The binder in this study covers a largely helical surface of YdaS, the antitoxin of the YdaST toxin-antitoxin system from Burkholderiaceae. Leucines and alanines give the surface its nonpolar character, with histidines and acidic side chains around them. The binder is a nanobody of 118 residues. All structures and outcomes here are computed by a model, and none has been measured.

Target sequence, possibly one domain of the protein: MLRMNLIEQAIKHAGGVTAFTKALNELIERPVTYQAVKKWAAKGRLPRTEWTDETHYAAAIEQLTGGQVLRERLLQTGVASGISAPVEKEGA

Starting nanobody: QVQLQESGGGLVQAGGSLRLSCAASGSLAGINLAGWYRQAPGKEREFVAAILSSGSTVYADSVKGRFTISRDNAKNTVYLQMNSLKPEDTAVYYCAVLRKSRYALGYWGQGTQVTVSS

Here is the predicted structure of the unmutated complex.
Amino acid sequence: MLRMNLIEQAIKHAGGVTAFTKALNELIERPVTYQAVKKWAAKGRLPRTEWTDETHYAAAIEQLTGGQVLRERLLQTGVASGISAPVEKEGA
Amino acid sequence: QVQLQESGGGLVQAGGSLRLSCAASGSLAGINLAGWYRQAPGKEREFVAAILSSGSTVYADSVKGRFTISRDNAKNTVYLQMNSLKPEDTAVYYCAVLRKSRYALGYWGQGTQVTVSS
Repeated sequence: MLRMNLIEQAIKHAGGVTAFTKALNELIERPVTYQAVKKWAAKGRLPRTEWTDETHYAAAIEQLTGGQVLRERLLQTGVASGISAPVEKEGA
Repeated sequence: QVQLQESGGGLVQAGGSLRLSCAASGSLAGINLAGWYRQAPGKEREFVAAILSSGSTVYADSVKGRFTISRDNAKNTVYLQMNSLKPEDTAVYYCAVLRKSRYALGYWGQGTQVTVSS
């Protein structure tokens, strides 16, 4: 049985997708859309820019969740999910 | 540096109200988000409410319509008005302030206990 992925957990800890997105955008340099966040939740991982160090969403999410979803775990989702090819650019 | 001091916690009967205060000893200038989190015994910490630098507010679904966050810039204080309290609102409430940065810096208070009896 599938369990909530880390992105879904972060959204739950932040009180829902609307609250999560609004609060996250106050903490990051490259704001994201509601639709981008929903894509992250569906895929269970952050956009590729997190691994190229262009964006720092994982750090902001750790802080926003009060430490309940850790940056290190979020950055492991690309490896753990077995992603073998680069994905198209995502986010705002 | 910002130091945060919460107050206003205590014991209240279900249906009652409490107002939590979070006084900052440093400047809140440049703070992007000020808010409240809570942690009940045996549960994970969860977001409750935040006031953004724009003045906009966001609430967890579980408290929407019952809790109100506000800020008094002259007193350097953030408030959480909690109405229609339920036993499930029982938790330690933490004040936090977060700043936009590459690493999303945050400052946290020590917490204040809220206990709602039936």

Numbering runs sequentially along each chain and follows no antibody scheme. At the start, the nanobody's CDR1 and CDR2 loops lie against the helix bearing target Ala19, Lys22, Ala23 and Glu26. CDR3 spans target Leu27, Asp53, His56 and Gln63, while the framework meets target His13, Leu64 and Gln68. Every replacement is in the nanobody, and each mutant is compared with the parent, meaning the best design so far.

## Mutant 1: all three CDRs

Asn32→Tyr, Leu52→Pro and Lys100→Glu together bring a large predicted loss, and the model cannot place the mutant reliably. In the parent, Asn32 and Leu52 rest against target Glu26, and Lys100 lies along target Leu27 and Ile28. A new negative charge near Glu26 could be repelled, and proline could distort CDR2, but the effects cannot be separated.

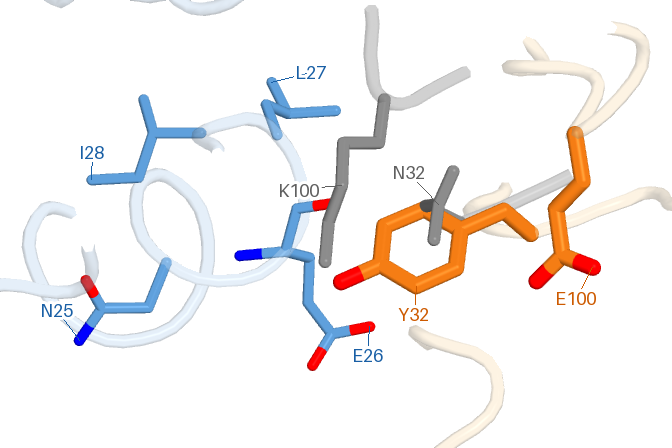
Asn32→Tyr and Lys100→Glu laid onto the parent's pose near target Glu26, Leu27 and Ile28, with old side chains gray, new ones orange and target residues blue. Dashes in these pictures mark polar contacts in a single prediction; some don't hold up in repeat predictions, and the text doesn't count them.

## Mutant 2: positions 32, 98 and 103

With Asn32→Ser, Leu98→Asn and Tyr103→Asn, the nanobody is much less likely to bind, by the model. No dependable pose emerges. Tyr103 has no steady contact to lose, whereas Asn32 meets target Glu26 and Leu98 packs against target Leu27 and Gln63. A polar amide in place of that leucine is a plausible cause, though it is not tested alone.

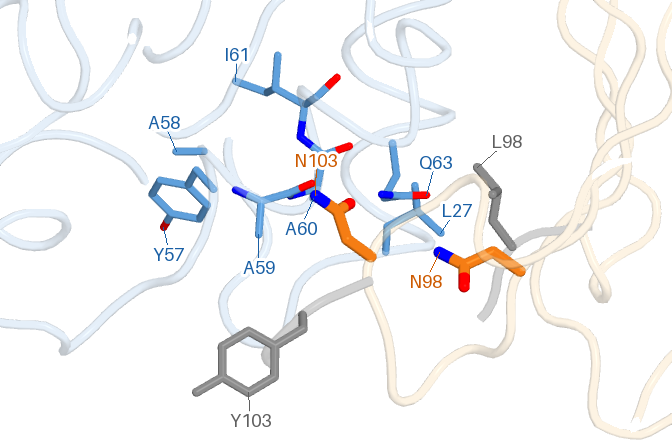
Tyr103→Asn and Leu98→Asn laid onto the parent's pose near target Leu27, Ala59, Ala60 and Gln63.

## Mutant 3: positions 101 and 103

The mutant carrying Ser101→Met and Tyr103→Asp is expected to be a weaker binder. Ser101 only grazes target Leu27 and Glu29, and methionine likewise grazes Leu27 and Gln63. Neither residue at 103 holds a steady contact, so the contacts do not explain the loss.

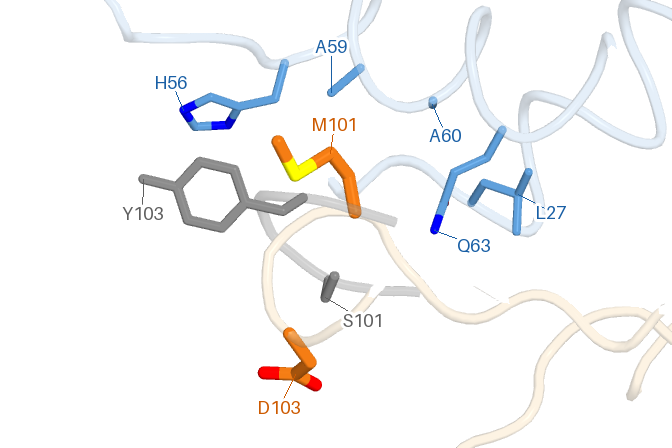
Ser101→Met and Tyr103→Asp near target Leu27, His56, Ala59 and Gln63.

## Mutant 4: positions 59 and 101

Pairing Tyr59→Arg with Ser101→Asp gives a large predicted loss and leaves the pose uncertain. Both original residues sit at the fringe of the interface, Tyr59 brushing target Gly15 and Ala19, and Ser101 brushing Leu27 and Glu29. Aspartate near Glu29 may be unfavorable, but such light contacts say little about which replacement matters.

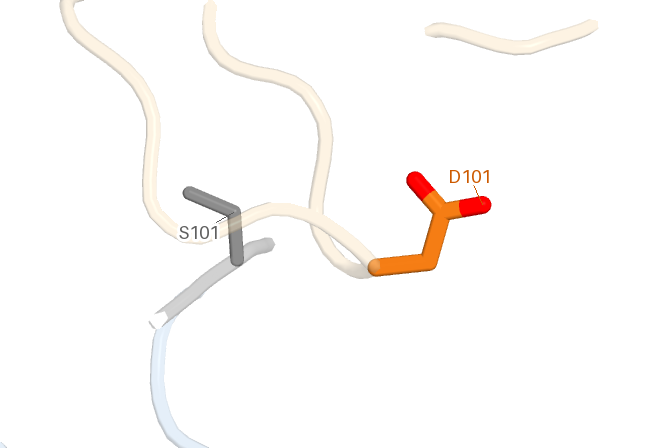
Ser101→Asp laid onto the parent's pose, with no target residue close enough to be drawn.

## Mutant 5: position 52

Leu52→Tyr alone is expected to make a far weaker binder, for which the model finds no convincing placement. Leucine packs against target Glu26, next to the hydrogen bond that nanobody Ser53 makes with the same residue. The likely reading is that this spot against the helix suits a compact side chain and cannot accommodate a long, rigid ring.

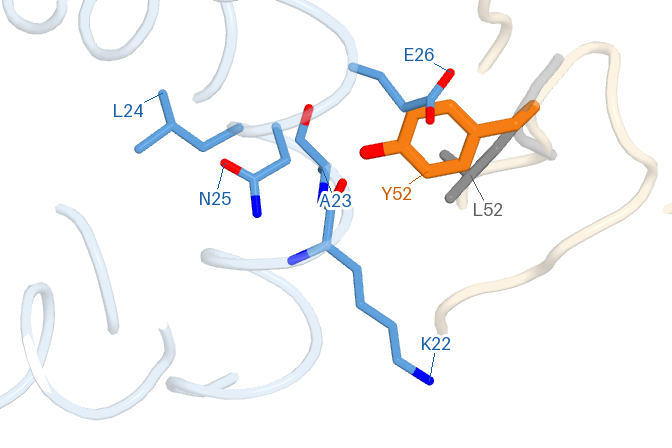
Leu52→Tyr laid onto the parent's pose near target Lys22, Ala23 and Glu26.

## Mutant 6: positions 52, 59 and 102

A large predicted loss follows from Leu52→Trp, Tyr59→Lys and Arg102→Leu, again without a trustworthy pose. Tryptophan puts an even bigger ring beside target Glu26. Leucine cannot reproduce the salt bridge from Arg102 to target Asp53, or its side-chain hydrogen bonding with His56, and Tyr59 gives up only a light touch. Mutant 5 suggests that the ring could be enough, without ruling out the others.

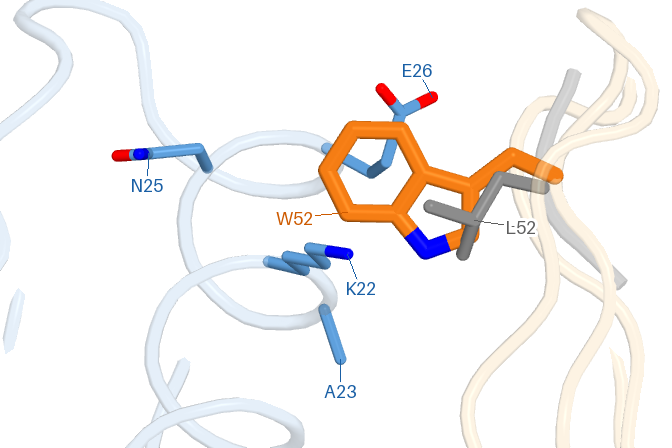
Leu52→Trp laid onto the parent's pose near target Lys22, Ala23 and Glu26.

## Mutant 7: position 102

Arg102→Trp leaves the nanobody less likely to bind, by the model. Tryptophan still packs against target His56 and also reaches Lys89, but the salt bridge to Asp53 and the hydrogen bond to His56 are gone. The cost could come from losing those polar contacts or from fitting a bulky ring into the loop.

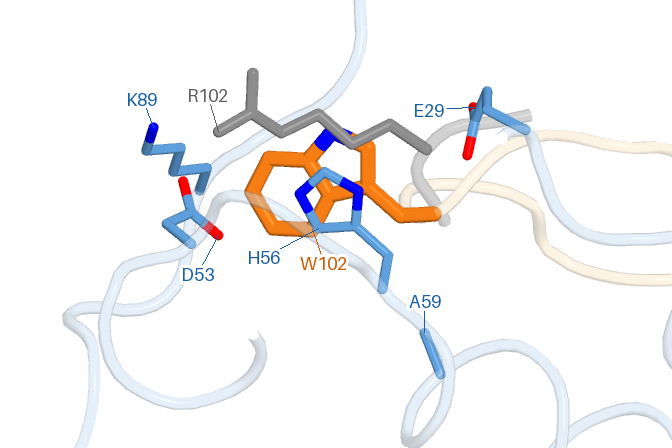
Arg102→Trp near target Asp53, His56 and Lys89.

## Mutant 8: positions 33 and 102

Leu33→Met with Arg102→Pro leaves predicted binding about unchanged. Methionine covers target Ala23 as leucine does. Proline keeps the packing against target His56 while giving up both the salt bridge and the hydrogen bond. Unless methionine is compensating, the salt bridge appears dispensable, which makes bulk or loop shape the better explanation for mutant 7. The parent stays the same.

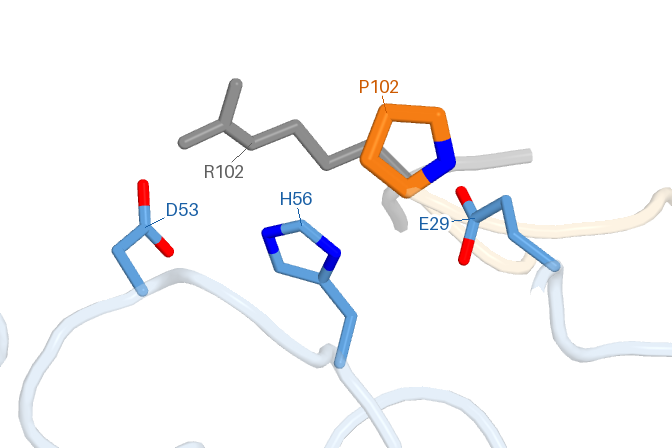
Arg102→Pro near target Glu29, Asp53 and His56.

## Mutant 9: positions 33, 98 and 102

Leu33→Lys, Leu98→Thr and Arg102→Ser yield what is expected to be a much weaker binder, with no settled pose. Lysine brings a charge to the contact with target Ala23, threonine offers less nonpolar surface to Leu27, and serine cannot bridge to Asp53. Since mutant 8 manages without that bridge, the lost leucines are the stronger suspects.

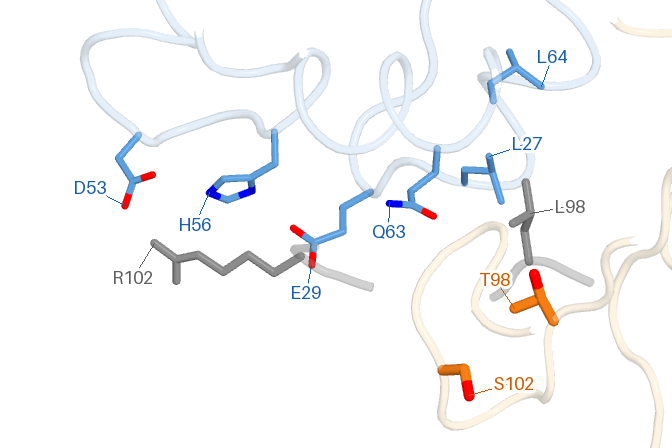
Arg102→Ser and Leu98→Thr laid onto the parent's pose near target Leu27, Asp53, His56 and Gln63.

## Mutant 10: positions 101 and 105

Ser101→Gly and Leu105→Tyr produce a predicted gain, and this mutant becomes the parent. Neither new residue does much directly: glycine skims target Leu27 and Glu29 as serine did, and tyrosine just reaches Gln63.

Their neighbors change more. The Arg102 backbone now hydrogen-bonds to target His56, and Tyr103 hydrogen-bonds to Asp53 and packs against His56, while framework Asp61 loses its backbone bond to target Gly15. Glycine's backbone freedom may let CDR3 settle better, although the two replacements are not separated.

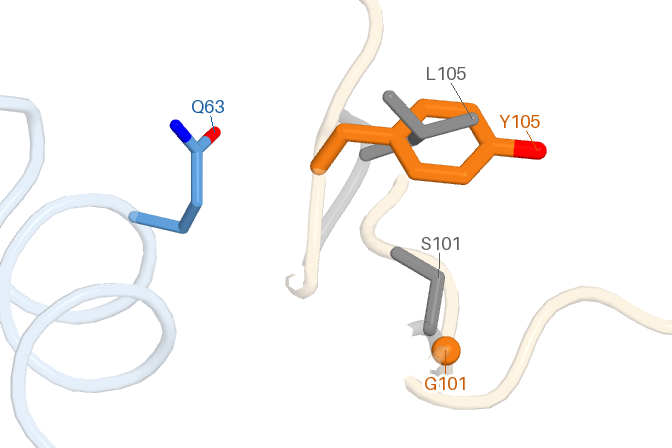
Ser101→Gly and Leu105→Tyr, with target Gln63.

## Mutant 11: position 98

With Leu98→Phe, the nanobody is more likely to bind, by the model, and the replacement is carried forward. Phenylalanine keeps the contacts with target Leu27 and Gln63 and extends to Leu64, so the broader ring probably fills the space between the target's leucines better. Nanobody Leu33 gains packing against Glu26 and Leu27, and Lys100 against Glu26. In exchange, framework Tyr37 lets go of target Leu64, and Arg45 of Gln68.

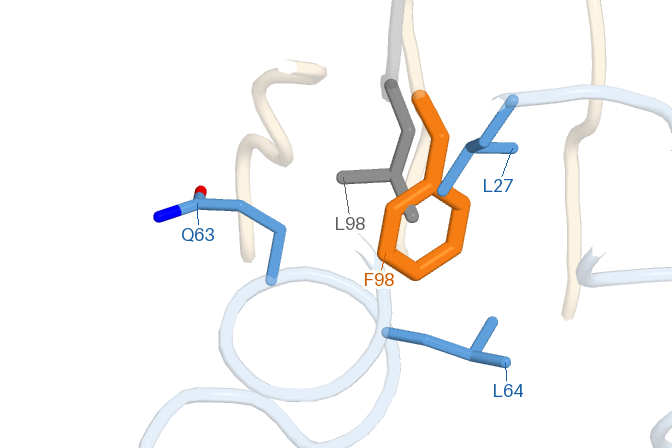
Leu98→Phe near target Leu27, Gln63 and Leu64.

## Mutant 12: position 98

Phe98→Arg causes a large predicted loss, and the model no longer docks the nanobody with confidence. In the parent's pose, arginine would place a charge between target Leu27 and Leu64, where the ring sits. Burying a charge against nonpolar side chains is costly, a reading that also fits the polar replacements at this position in mutants 2 and 9.

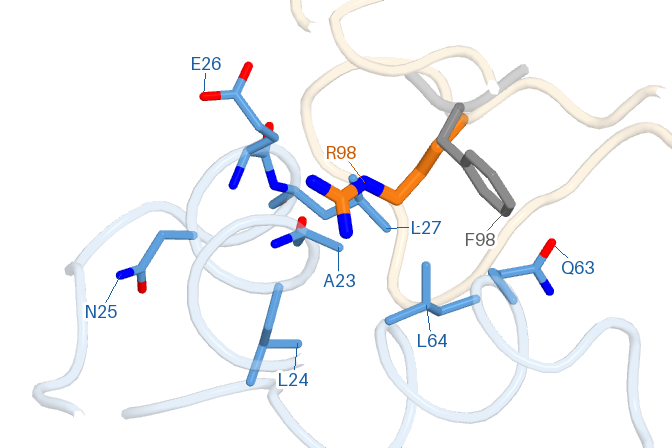
Phe98→Arg laid onto the parent's pose near target Leu27, Gln63 and Leu64.

## Mutant 13: position 100

Lys100→Asn is expected to give a weaker binder. Lysine lies across target Glu26 and Leu27, whereas the shorter asparagine reaches only Leu27. A backbone hydrogen bond that the parent forms between Gly101 and Leu27 also disappears, and a new bond from nanobody Asn32 to the Glu26 backbone evidently does not make up for these losses. Lysine's reach, and perhaps its charge near Glu26, seem useful.

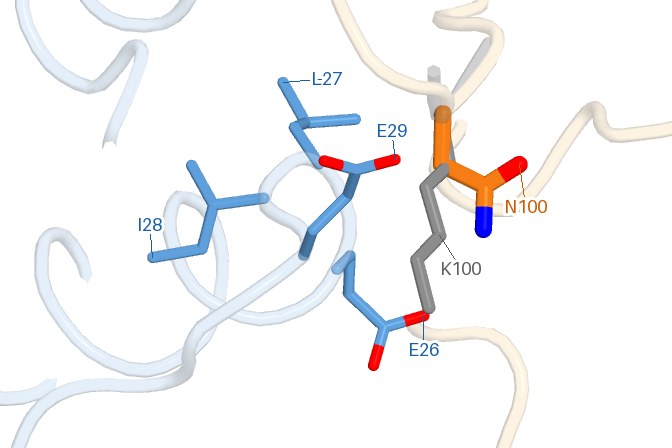
Lys100→Asn near target Glu26, Leu27, Ile28 and Glu29.

## Mutant 14: position 100

By the model, Lys100→Ile makes binding far less likely, and no reliable pose remains. Lysine's contact with target Glu26 and Leu27 therefore seems to need more than a hydrocarbon surface. Isoleucine is shorter, uncharged and branched next to the backbone, and that branching may explain why it fares worse than asparagine.

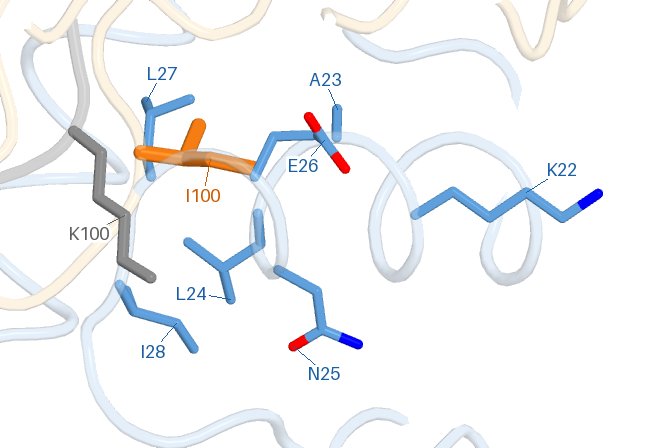
Lys100→Ile laid onto the parent's pose near target Glu26, Leu27 and Ile28.

## Mutant 15: positions 29, 30 and 105

Ala29→Ser, Gly30→Ser and Tyr105→Thr add up to a predicted gain, making this the new parent. The CDR1 positions have no steady target contact before or after, and threonine touches target Gln63 as lightly as tyrosine did. Elsewhere, Arg45 regains target Gln68 and Lys100 packs against Ile28. The replaced residues' own contacts do not account for the gain, but a ring at 105 appears unnecessary.

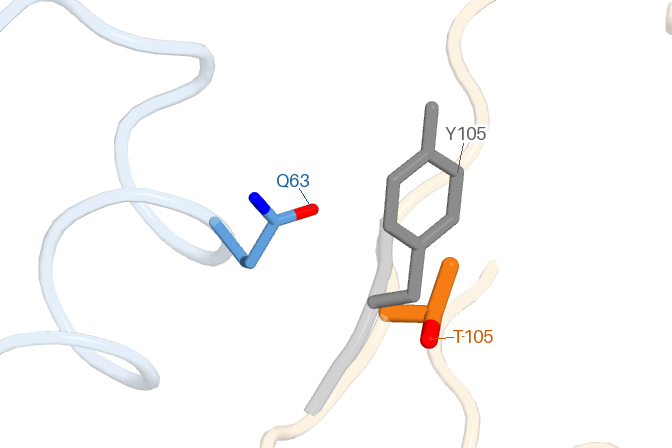
Tyr105→Thr beside target Gln63.

## Mutant 16: positions 98, 100 and 101

Combining Phe98→Tyr, Lys100→Arg and Gly101→Met results in a large predicted loss. Tyrosine keeps the ring's packing and adds a hydrogen bond to the backbone of target Leu64. Arginine bonds to the Ile28 backbone but leaves Glu26, and methionine loses glycine's backbone bond to Leu27. Nanobody Leu33 also parts from target Leu27, Arg45 from Gln68, and Phe47 loses its backbone bond to His13.

No single replacement can be blamed, although Met101 also features in the loss predicted for mutant 3. New hydrogen bonds need not help when the surrounding fit loosens.

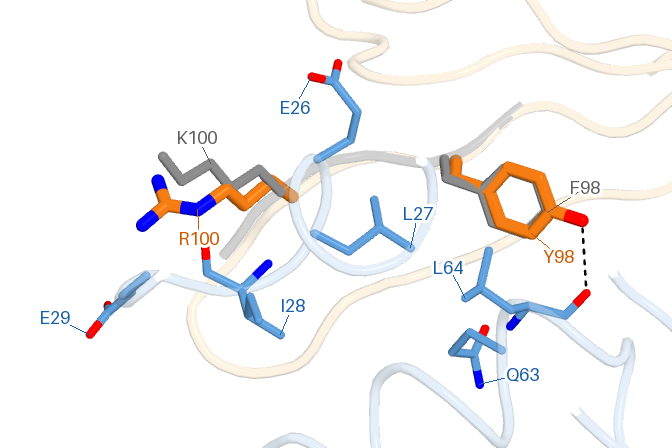
Lys100→Arg and Phe98→Tyr near target Glu26, Leu27, Ile28, Gln63 and Leu64.

## The final design and its target

The best design overall is mutant 15. Relative to the start, it carries Ala29→Ser, Gly30→Ser, Leu98→Phe, Ser101→Gly and Leu105→Thr. It is expected to be a much stronger binder, and the model is confident of its interface.

Final nanobody: QVQLQESGGGLVQAGGSLRLSCAASGSLSSINLAGWYRQAPGKEREFVAAILSSGSTVYADSVKGRFTISRDNAKNTVYLQMNSLKPEDTAVYYCAVFRKGRYATGYWGQGTQVTVSS

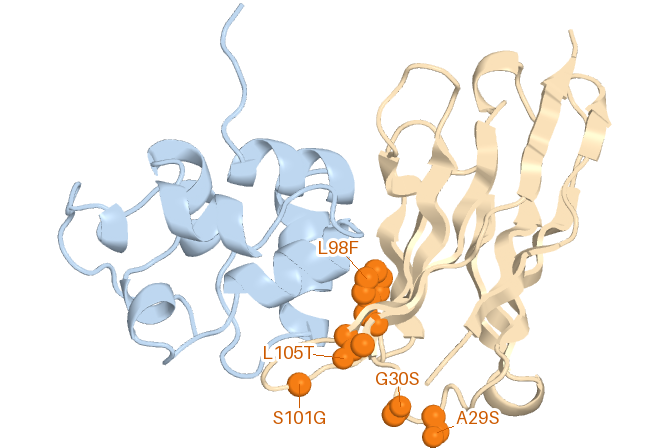
The whole final complex, with the target pale blue, the nanobody pale orange and the side chains that differ from the start as orange spheres.

The predictions favor a binder that surrounds target Leu27 with close nonpolar packing. Phenylalanine at nanobody position 98 spans Leu27, Gln63 and Leu64, supported by Leu33 and Ala104. Position 100 suits the long, flexible, positive lysine along target Glu26 to Ile28, and glycine at 101 accompanies a backbone bond to Leu27. Target Glu26 is held by a compact leucine at 52, with Asn32 and the hydrogen-bonding Ser53.

Toward the edges, Arg102 and Tyr103 engage target Asp53 and His56, though the salt bridge looks optional. Framework Tyr37, Arg45 and Phe47 gather around target His13.

The model disfavors aromatic bulk at 52 and 102, arginine at 98, and shorter or branched side chains at 100. On the weaker evidence of combined replacements, it also argues against small polar residues at 98, a charge at 33, methionine at 101 and acidic residues at 100, 101 or 103.